Edits to a minibinder against a Pseudomonas fimbrial adhesion domain

A phenylalanine on one strand of the target is the landmark of this site, with several binder side chains gathered against it and polar loops nearby. The target is a fimbrial-type adhesion domain-containing protein from Pseudomonas, and the binder is an 83-residue minibinder. All structures and changes in binding described here are computed, not measured.

Target sequence: MKRSWWVAGLASCLSLAVSNAYAHDVELNFQGKVTESTCVVESSQDVGLHTVSVNAFNGVGSTSANEFFKISISGCDSTKLAGKFNASPSDVDTKTGGLVNKQPGGSNVQIKIMDSDGKTLNLVAGEPLKPVIYNDTDSYFPFVAQYYAADAIVTAGDVSAKLMFDLVYE

Starting binder: STIRMEFKKDGVDFTFLLRPVDENNDGGLYFLNVEREKVEDRKEIKKIVDKAIEVIKKELSDFEIVTPMKVEGDRAIFLLRKK

Predicted complex (target, then binder):
């Protein structure tokens, strides 16, 4: 339908824009924009690791529950883009590089994150990572998360941790 | 525990290097390194990666492809899950 009606609605100094009560037969809108680019990434993401028994671990350094996740981006010039995790040093065990479990009364396992080469990432001071650019429209940062046994005796319990990921431009 | 395989598809020689994500391999995840002659044009890289995917589906049918983990001019890394 036409958009001329919304242009005409603000002609009077007396009207003070109290006329904002559209209910039902006001449709419309030509909407659009001219922009350089729009770069989109999810502001938050949940990553679930599979439930495992304490018996899945065999001493310090053993791992379990490998789980893939990715951070997807769109509308970005991904050739100019990198990303890195930005963990607080207080959230990471400095000896292992693993995320400390923040769940009260939870398991004593840590969470490690591997890159595309199977290397454990430094979550505090790691190098920026390049995204995978498979086609012209989409790119992403792929990872594998896993539980890590920092103690010889793994304790059962829930696991919860937070981790920030920052985009870095050239 | 790395398994090396070689394939030829449509004039491209592929070297596949398959290994579990970790030694315990719970969850059945594997890294597959796919190596071939270097190509720098992104559109040609995509065509060669698509050929590699066809080879994976045919020759490694016991695995499903989770995602490409890395795509470069001379190699790609796939994450696979054993069925």
């Amino acid at each position: 339908m036409k958009r001329s009606w919304w242009v005409a609605g603000l002609a009077s100094c007396l009207s003070l824009a109290v006329s904002n009560a559209y209910a039902h037969d006001v449709e419309l809108n030509f909407q659009g924009k001219v922009t350089e680019s729009t770069c989109v990434v999810e502001s938050s993401q949940d990553v679930g690791l599979h439930t495992v028994s304490v018996n899945a671990f065999n001493g310090v350094g053993s791992t379990s529950a490998n789980e893939f996740f990715k951070i997807s981006i769109s509308g970005c010039d991904s050739t100019k883009l990198a990303g890195k995790f930005n963990a607080s040093p207080s959230d990471v065990d400095t000896k292992t590089g693993g995320l400390v479990n923040k769940q009260p009364g939870g398991s004593n396992v840590q969470i490690k994150i591997m890159d595309s080469d199977g290397k454990t990432l430094n979550l505090v001071a790691g190098e920026p990572l390049k995204p995978v650019i498979y086609n012209d429209t989409d790119s992403y940062f792929p990872f594998v998360a896993q539980y890590y046994a920092a103690d010889a005796i793994v304790t059962a319990g829930d696991v919860s941790a937070k981790l920030m990921f920052d985009l870095v431009y050239e | 525990s790395t398994i090396r395989m070689e394939f030829k598809k449509d004039g491209v020689d592929f070297t596949f290097l398959l290994r579990p994500v970790d030694e315990n391999n719970d969850g059945g995840l594997y890294f597959l390194n796919v190596e071939r002659e270097k190509v720098e044009d992104r559109k040609e890289i995509k065509k060669i990666v698509d050929k590699a995917i066809e080879v994976i589906k045919k020759e490694l049918s016991d695995f499903e492809i989770v995602t490409p983990m890395k795509v470069e001019g001379d190699r790609a890394i796939f994450l696979l899950r054993k069925k």

That phenylalanine is target F68, which meets binder strands 4 and 5. A binder loop lies along target T63 to N66, and binder helix 1 faces target I133 and Y134. Each mutant is made from, and compared with, the working design, meaning the best so far.

Mutant 1. The edits are D to Q at loop position 26 and V to A at position 71 in strand 4. Binder D26 hydrogen-bonds to target S64 and the backbone of A65, while V71 touches target V132. The mutant is predicted to bind less strongly than the working design. Q26 keeps target S64 but trades the A65 backbone for that of A56, and A71 makes no lasting contact. The longer glutamine may fit this loop poorly, though the edits cannot be separated.

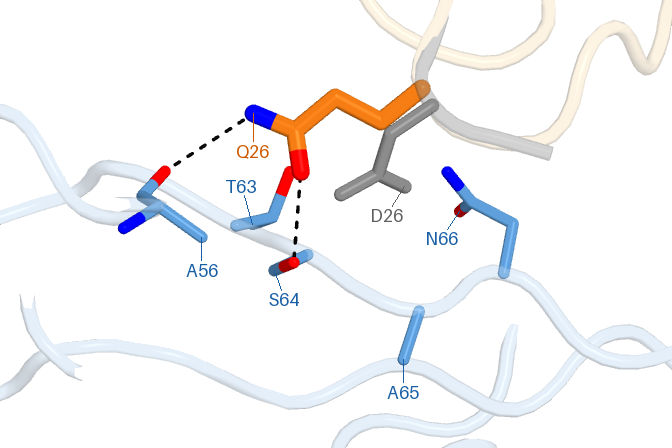
D to Q at position 26 near target A56, S64 and A65, with the old side chain gray, the new one orange and target residues blue. These views use one predicted model apiece and draw its polar contacts as dashes; some don't hold up in repeat predictions, and the text doesn't count them.

Mutant 2. D becomes N at position 26, and T becomes P at position 67 in strand 4. Binder D26 holds target S64 and A65, and T67 lies against target F68 and hydrogen-bonds to Y140. The predicted classification is affinity-reducing. N26 gives up both partners for the backbone of target T63. P67 touches target F68, K70 and Y140, while binder M69 leaves F68, and new contacts elsewhere do not compensate. Position 26 may need its charge, or proline may distort the strand.

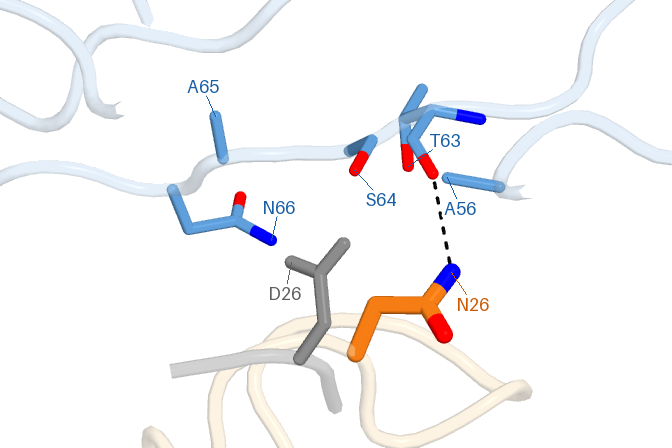
D to N at position 26, with target T63, S64, A65 and N66.

Mutant 3. M changes to E at position 69 in strand 4, and I to F at position 77 in strand 5. Binder M69 nestles among target F68, S116, P142 and F143, and I77 rests against S116. Predicted binding is far worse than that of the working design. The mutant cannot be placed reliably on the target. Burying a carboxylate in a largely nonpolar pocket is probably costly, and the added ring may crowd target S116.

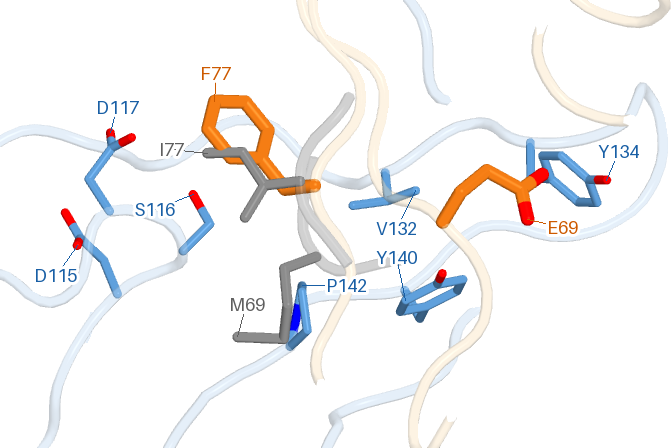
M to E at position 69 and I to F at position 77, laid onto the earlier design's pose near target S116, D117 and P142.

Mutant 4. The only edit is D to Y at loop position 22, where the aspartate hydrogen-bonds to target T63 and N66. In the prediction, it appears detrimental to binding. Y22 merely leans against target N66, and the backbone of binder D26 also loses its bond to that residue. An aromatic ring seems a poor substitute for a compact hydrogen-bond acceptor here.

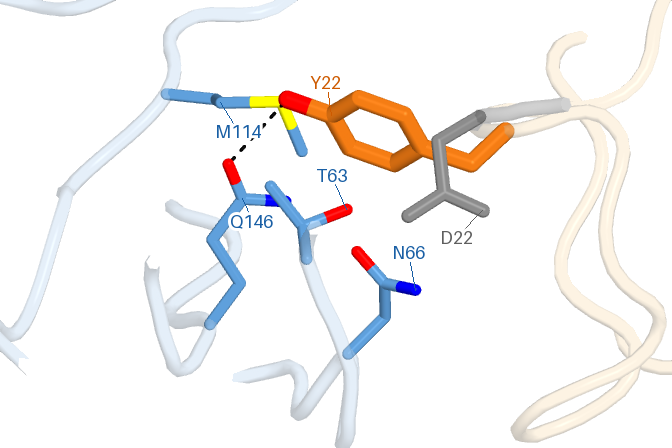
D to Y at position 22, with target T63, N66, M114 and Q146.

Mutant 5. Strand 4 receives T to Q at position 67 and V to I at position 71. Binder T67 contacts target F68 and Y140, and V71 contacts V132. This variant is expected to bind far less strongly than the working design. No dependable complex emerges, so contacts cannot explain the result. Both replacements are larger, and the strand may lack room for one or both.

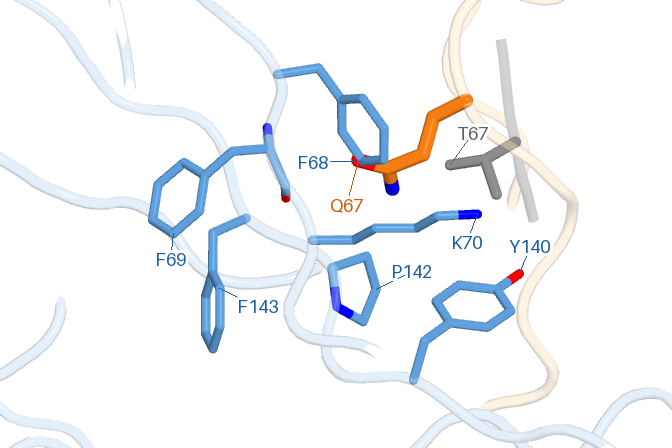
T to Q at position 67, laid onto the earlier design's pose beside target F68, K70 and Y140.

Mutant 6. The edits are M to V at position 69 and R to H at position 75 in strand 5. Binder M69 fills the pocket beside target F68, and R75 forms a salt bridge with target D117. The computed classification is affinity-reducing. V69 retains target S116 and P142 but no longer reaches F68 or F143, and H75 loses the salt bridge. Either shortening could account for the decline.

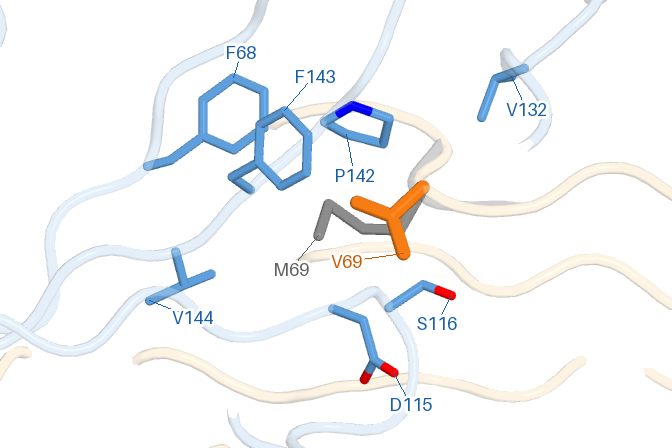
M to V at position 69, with target F68, S116, P142 and F143.

Mutant 7. D becomes E at position 50 in helix 1, and V becomes A at position 66 in strand 4. Binder D50 hydrogen-bonds to target Y134, and V66 sits against target F68. Modelled binding is much worse than that of the working design. Neither replacement stays in contact, and binder V49, M69 and V71 lose target Y134, F68 and V132, respectively. Thinner nonpolar cover over target F68 is a plausible cause, although neither edit is tested alone.

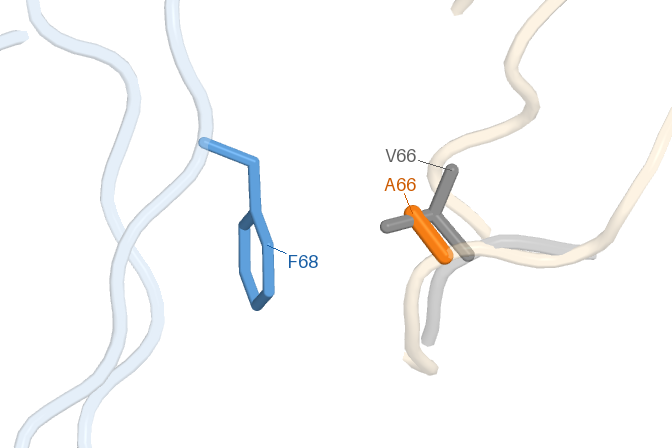
V to A at position 66, beside target F68.

Mutant 8. L changes to R at position 29 in strand 3, and I to M at position 77. Binder L29 lies against target N66, and I77 against target S116. The pair is predicted to be strongly detrimental to binding. The position of the binder becomes uncertain. A long, charged arginine may not suit the space beside target N66, or methionine may support strand 5 less well than a branched residue.

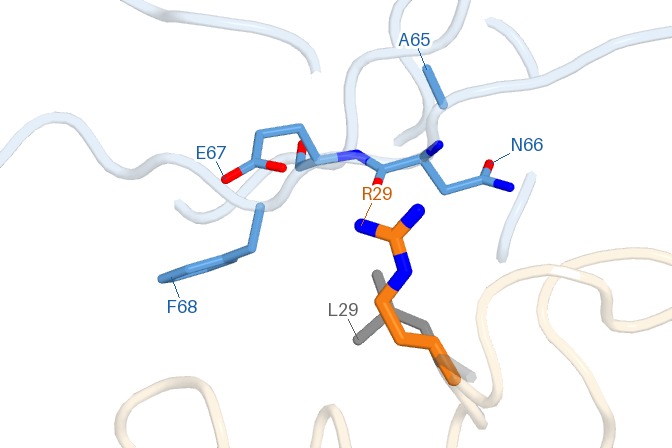
L to R at position 29, laid onto the earlier design's pose near target A65, N66, E67 and F68.

Mutant 9. The edits are D to L at position 22 and I to W at position 77. Binder D22 bonds to target T63 and N66, and I77 touches S116. It seems from the prediction that this variant binds far more weakly than the working design. No trustworthy binding arrangement is found. Leucine cannot make the aspartate's side-chain hydrogen bonds, and tryptophan is probably too bulky beside target S116.

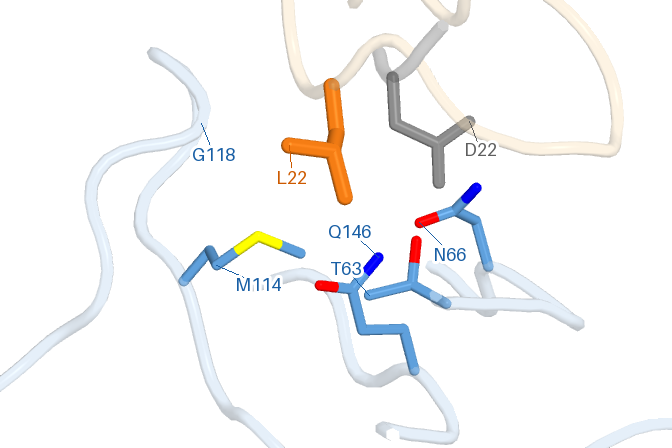
D to L at position 22, with target T63, N66, M114 and Q146.

Mutant 10. D to L at position 22 is now paired with I to W at position 53 in helix 1. Binder D22 bonds to target T63 and N66, whereas I53 only grazes target Y134. The predicted classification is strongly affinity-reducing, again without a reliable complex. Together with mutants 4 and 9, this suggests that position 22 needs its polar contacts, though the tryptophan could also disturb the helix.

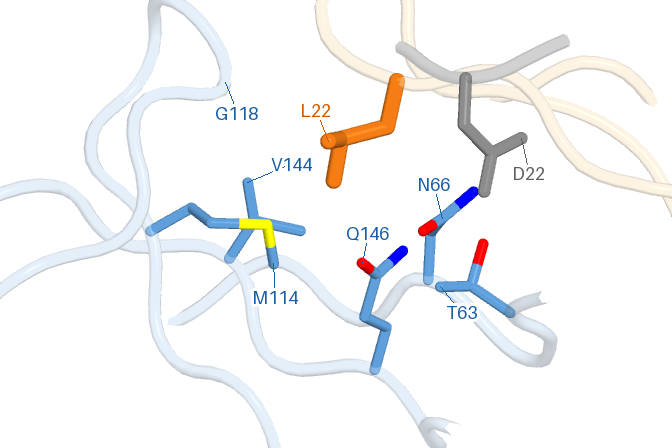
D to L at position 22, among target T63, N66, M114 and V144.

Mutant 11. L becomes I at position 29, and K becomes Q at position 70 in strand 4. Binder L29 touches target N66, while binder K70 lies along target S116 and forms a salt bridge with D117. Binding is computed to be far worse than that of the working design. The model gives no convincing placement. Removing a positive charge beside target D117 is a likely cost, but the changed branching at position 29 may matter too.

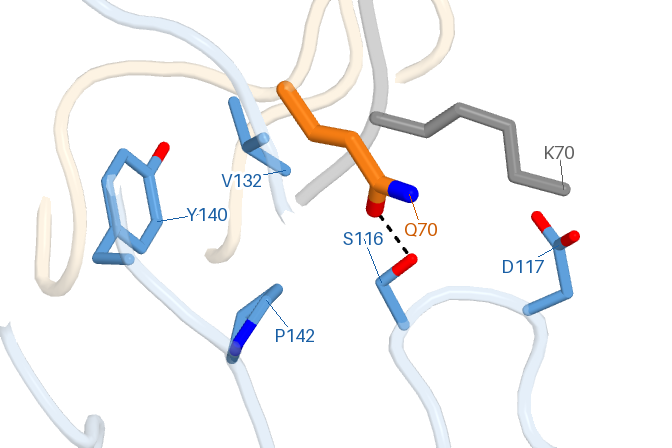
K to Q at position 70, with target S116, D117 and V132.

Mutant 12. The edits are D to L at position 50 and T to A at position 67. Binder D50 hydrogen-bonds to target Y134, and T67 touches F68 and bonds to Y140. The pair is predicted to benefit binding, and this mutant becomes the working design. A67 still touches target F68, but both hydrogen bonds disappear and L50 finds no stable partner. Binder V49 and V71 also lose their contacts. These losses do not explain the gain, although a small residue at position 67 might let the strand settle more comfortably.

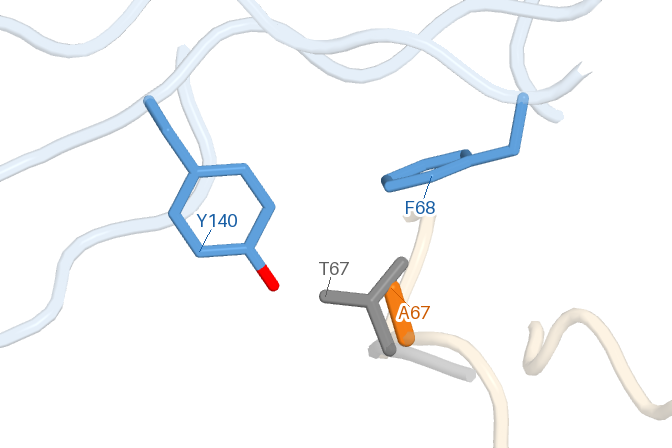
T to A at position 67, with target F68 and Y140.

Mutant 13. P changes to I at position 68 in strand 4, where the proline's backbone hydrogen-bonds to target Y140. The variant is expected to bind about as strongly as the working design and is not kept. I68 preserves the backbone bond and adds no contact, while binder R42 loses a salt bridge to target D136. A bond made through the backbone apparently tolerates this change of side chain.

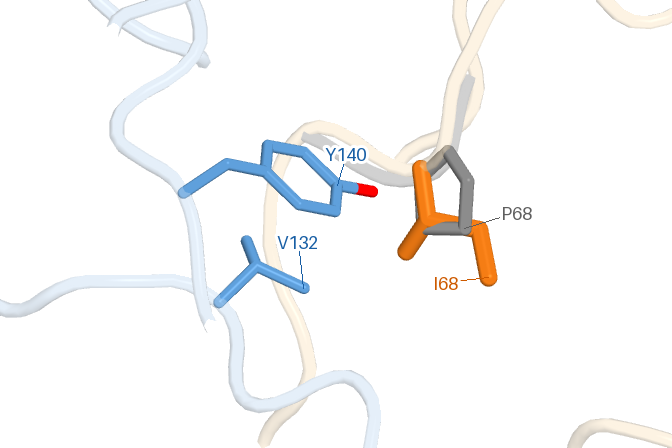
P to I at position 68, with target V132 and Y140.

Mutant 14. The edit is G to Q at loop position 27, where glycine has no persistent contact with the target. The predicted classification is affinity-enhancing, and Q27 joins the working design. The glutamine hydrogen-bonds to target H50 and lies against H50, A65 and N66. Filling this unused polar space seems to outweigh the loss of binder V21's contact with target M114 and of R42's salt bridge with target D136.

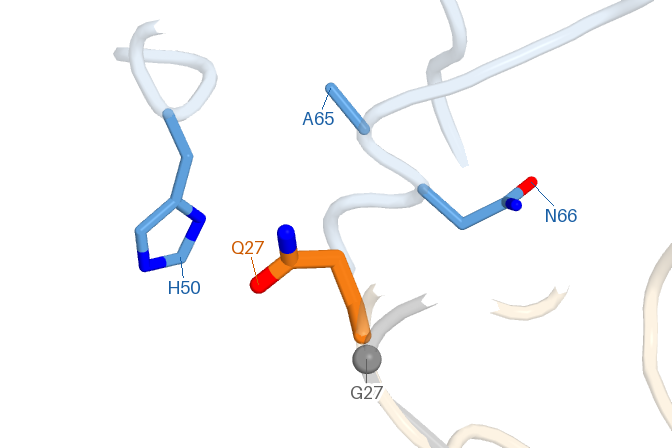
G to Q at position 27, with target H50, A65 and N66.

Mutant 15. D becomes E at position 26, where the aspartate bonds to target S64 and the backbone of A65. Predicted binding is far worse than that of the working design. E26 keeps the bond to target S64 but loses the one to A65. Since the charge is unchanged, the extra methylene probably misplaces the carboxylate. The glutamine and asparagine tried here also miss that backbone bond.

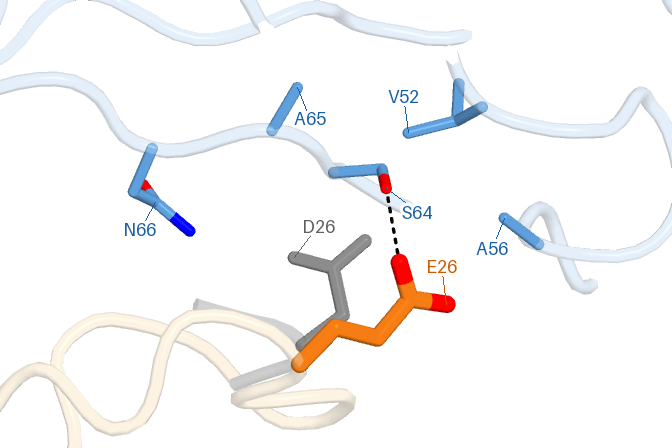
D to E at position 26, with target A56, S64, A65 and N66.

Mutant 16. L returns to D at position 50, and P changes to I at position 68. Binder L50 makes no regular contact, and P68 bonds to target Y140 through its backbone. In the model, the combination appears beneficial to binding, and both edits enter the working design. D50 recovers its hydrogen bond to target Y134, and I68 keeps Y140 while also touching V132 and Y134. Binder K46 and V49 close against target Y134, and V21 regains M114. Because I68 alone is neutral in an earlier background, the gain may come from D50 or from the two acting together around the tyrosine.

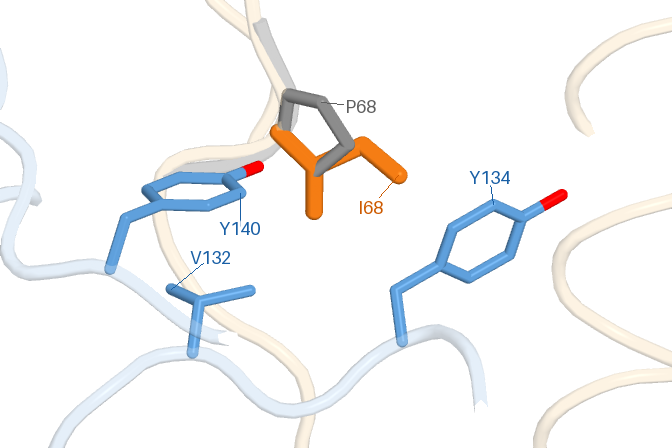
P to I at position 68, with target V132, Y134 and Y140.

Mutant 17. The edits are D to E at position 26 and L to F at position 79 in strand 5. Binder D26 engages target S64 and A65, and L79 touches target F68 and V144. This variant is predicted to bind less strongly than the working design. F79 keeps the leucine's partners, but E26 loses its hold, and binder N24 loses its bonds to the target backbone at A56 and T63. New contacts from binder Q27 and F31 do not offset this. Mutant 15 makes the glutamate the likelier cause, leaving the effect of F79 unresolved.

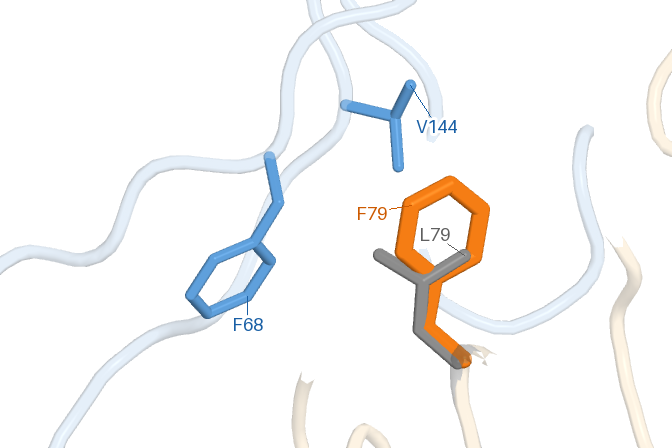
L to F at position 79, with target F68 and V144.

The best design overall is mutant 16, which is predicted to bind far better than the starting binder and has a confidently modelled interface. It differs from the start by G to Q at position 27, T to A at position 67 and P to I at position 68.

Final binder: STIRMEFKKDGVDFTFLLRPVDENNDQGLYFLNVEREKVEDRKEIKKIVDKAIEVIKKELSDFEIVAIMKVEGDRAIFLLRKK

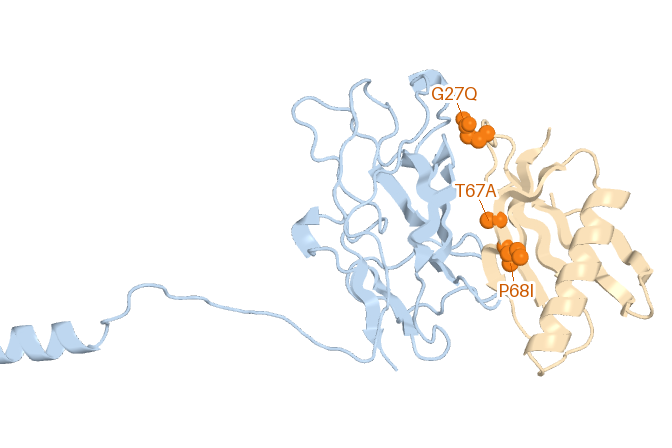
The final complex, with the target pale blue, the binder pale orange and side chains that differ from the start shown as orange spheres.

Against this target, the predictions favor nonpolar cover for F68 from binder V66, a small A67, a long M69 and L79. Along the target's T63 to N66 stretch, they favor short aspartates at binder positions 22 and 26, plus a glutamine at position 27 that reaches target H50. They also favor binder D50 and I68 together around target Y134, and retaining the positive charges of binder K70 and R75 beside target D117.

The clearest edits to avoid, each unfavorable alone in the predictions, are lengthening binder D26 to glutamate and replacing D22 with tyrosine. Shrinking V66 or M69, placing charge at position 29 or 69, and enlarging position 67 or 77 also look unfavorable, though that evidence comes only from paired edits.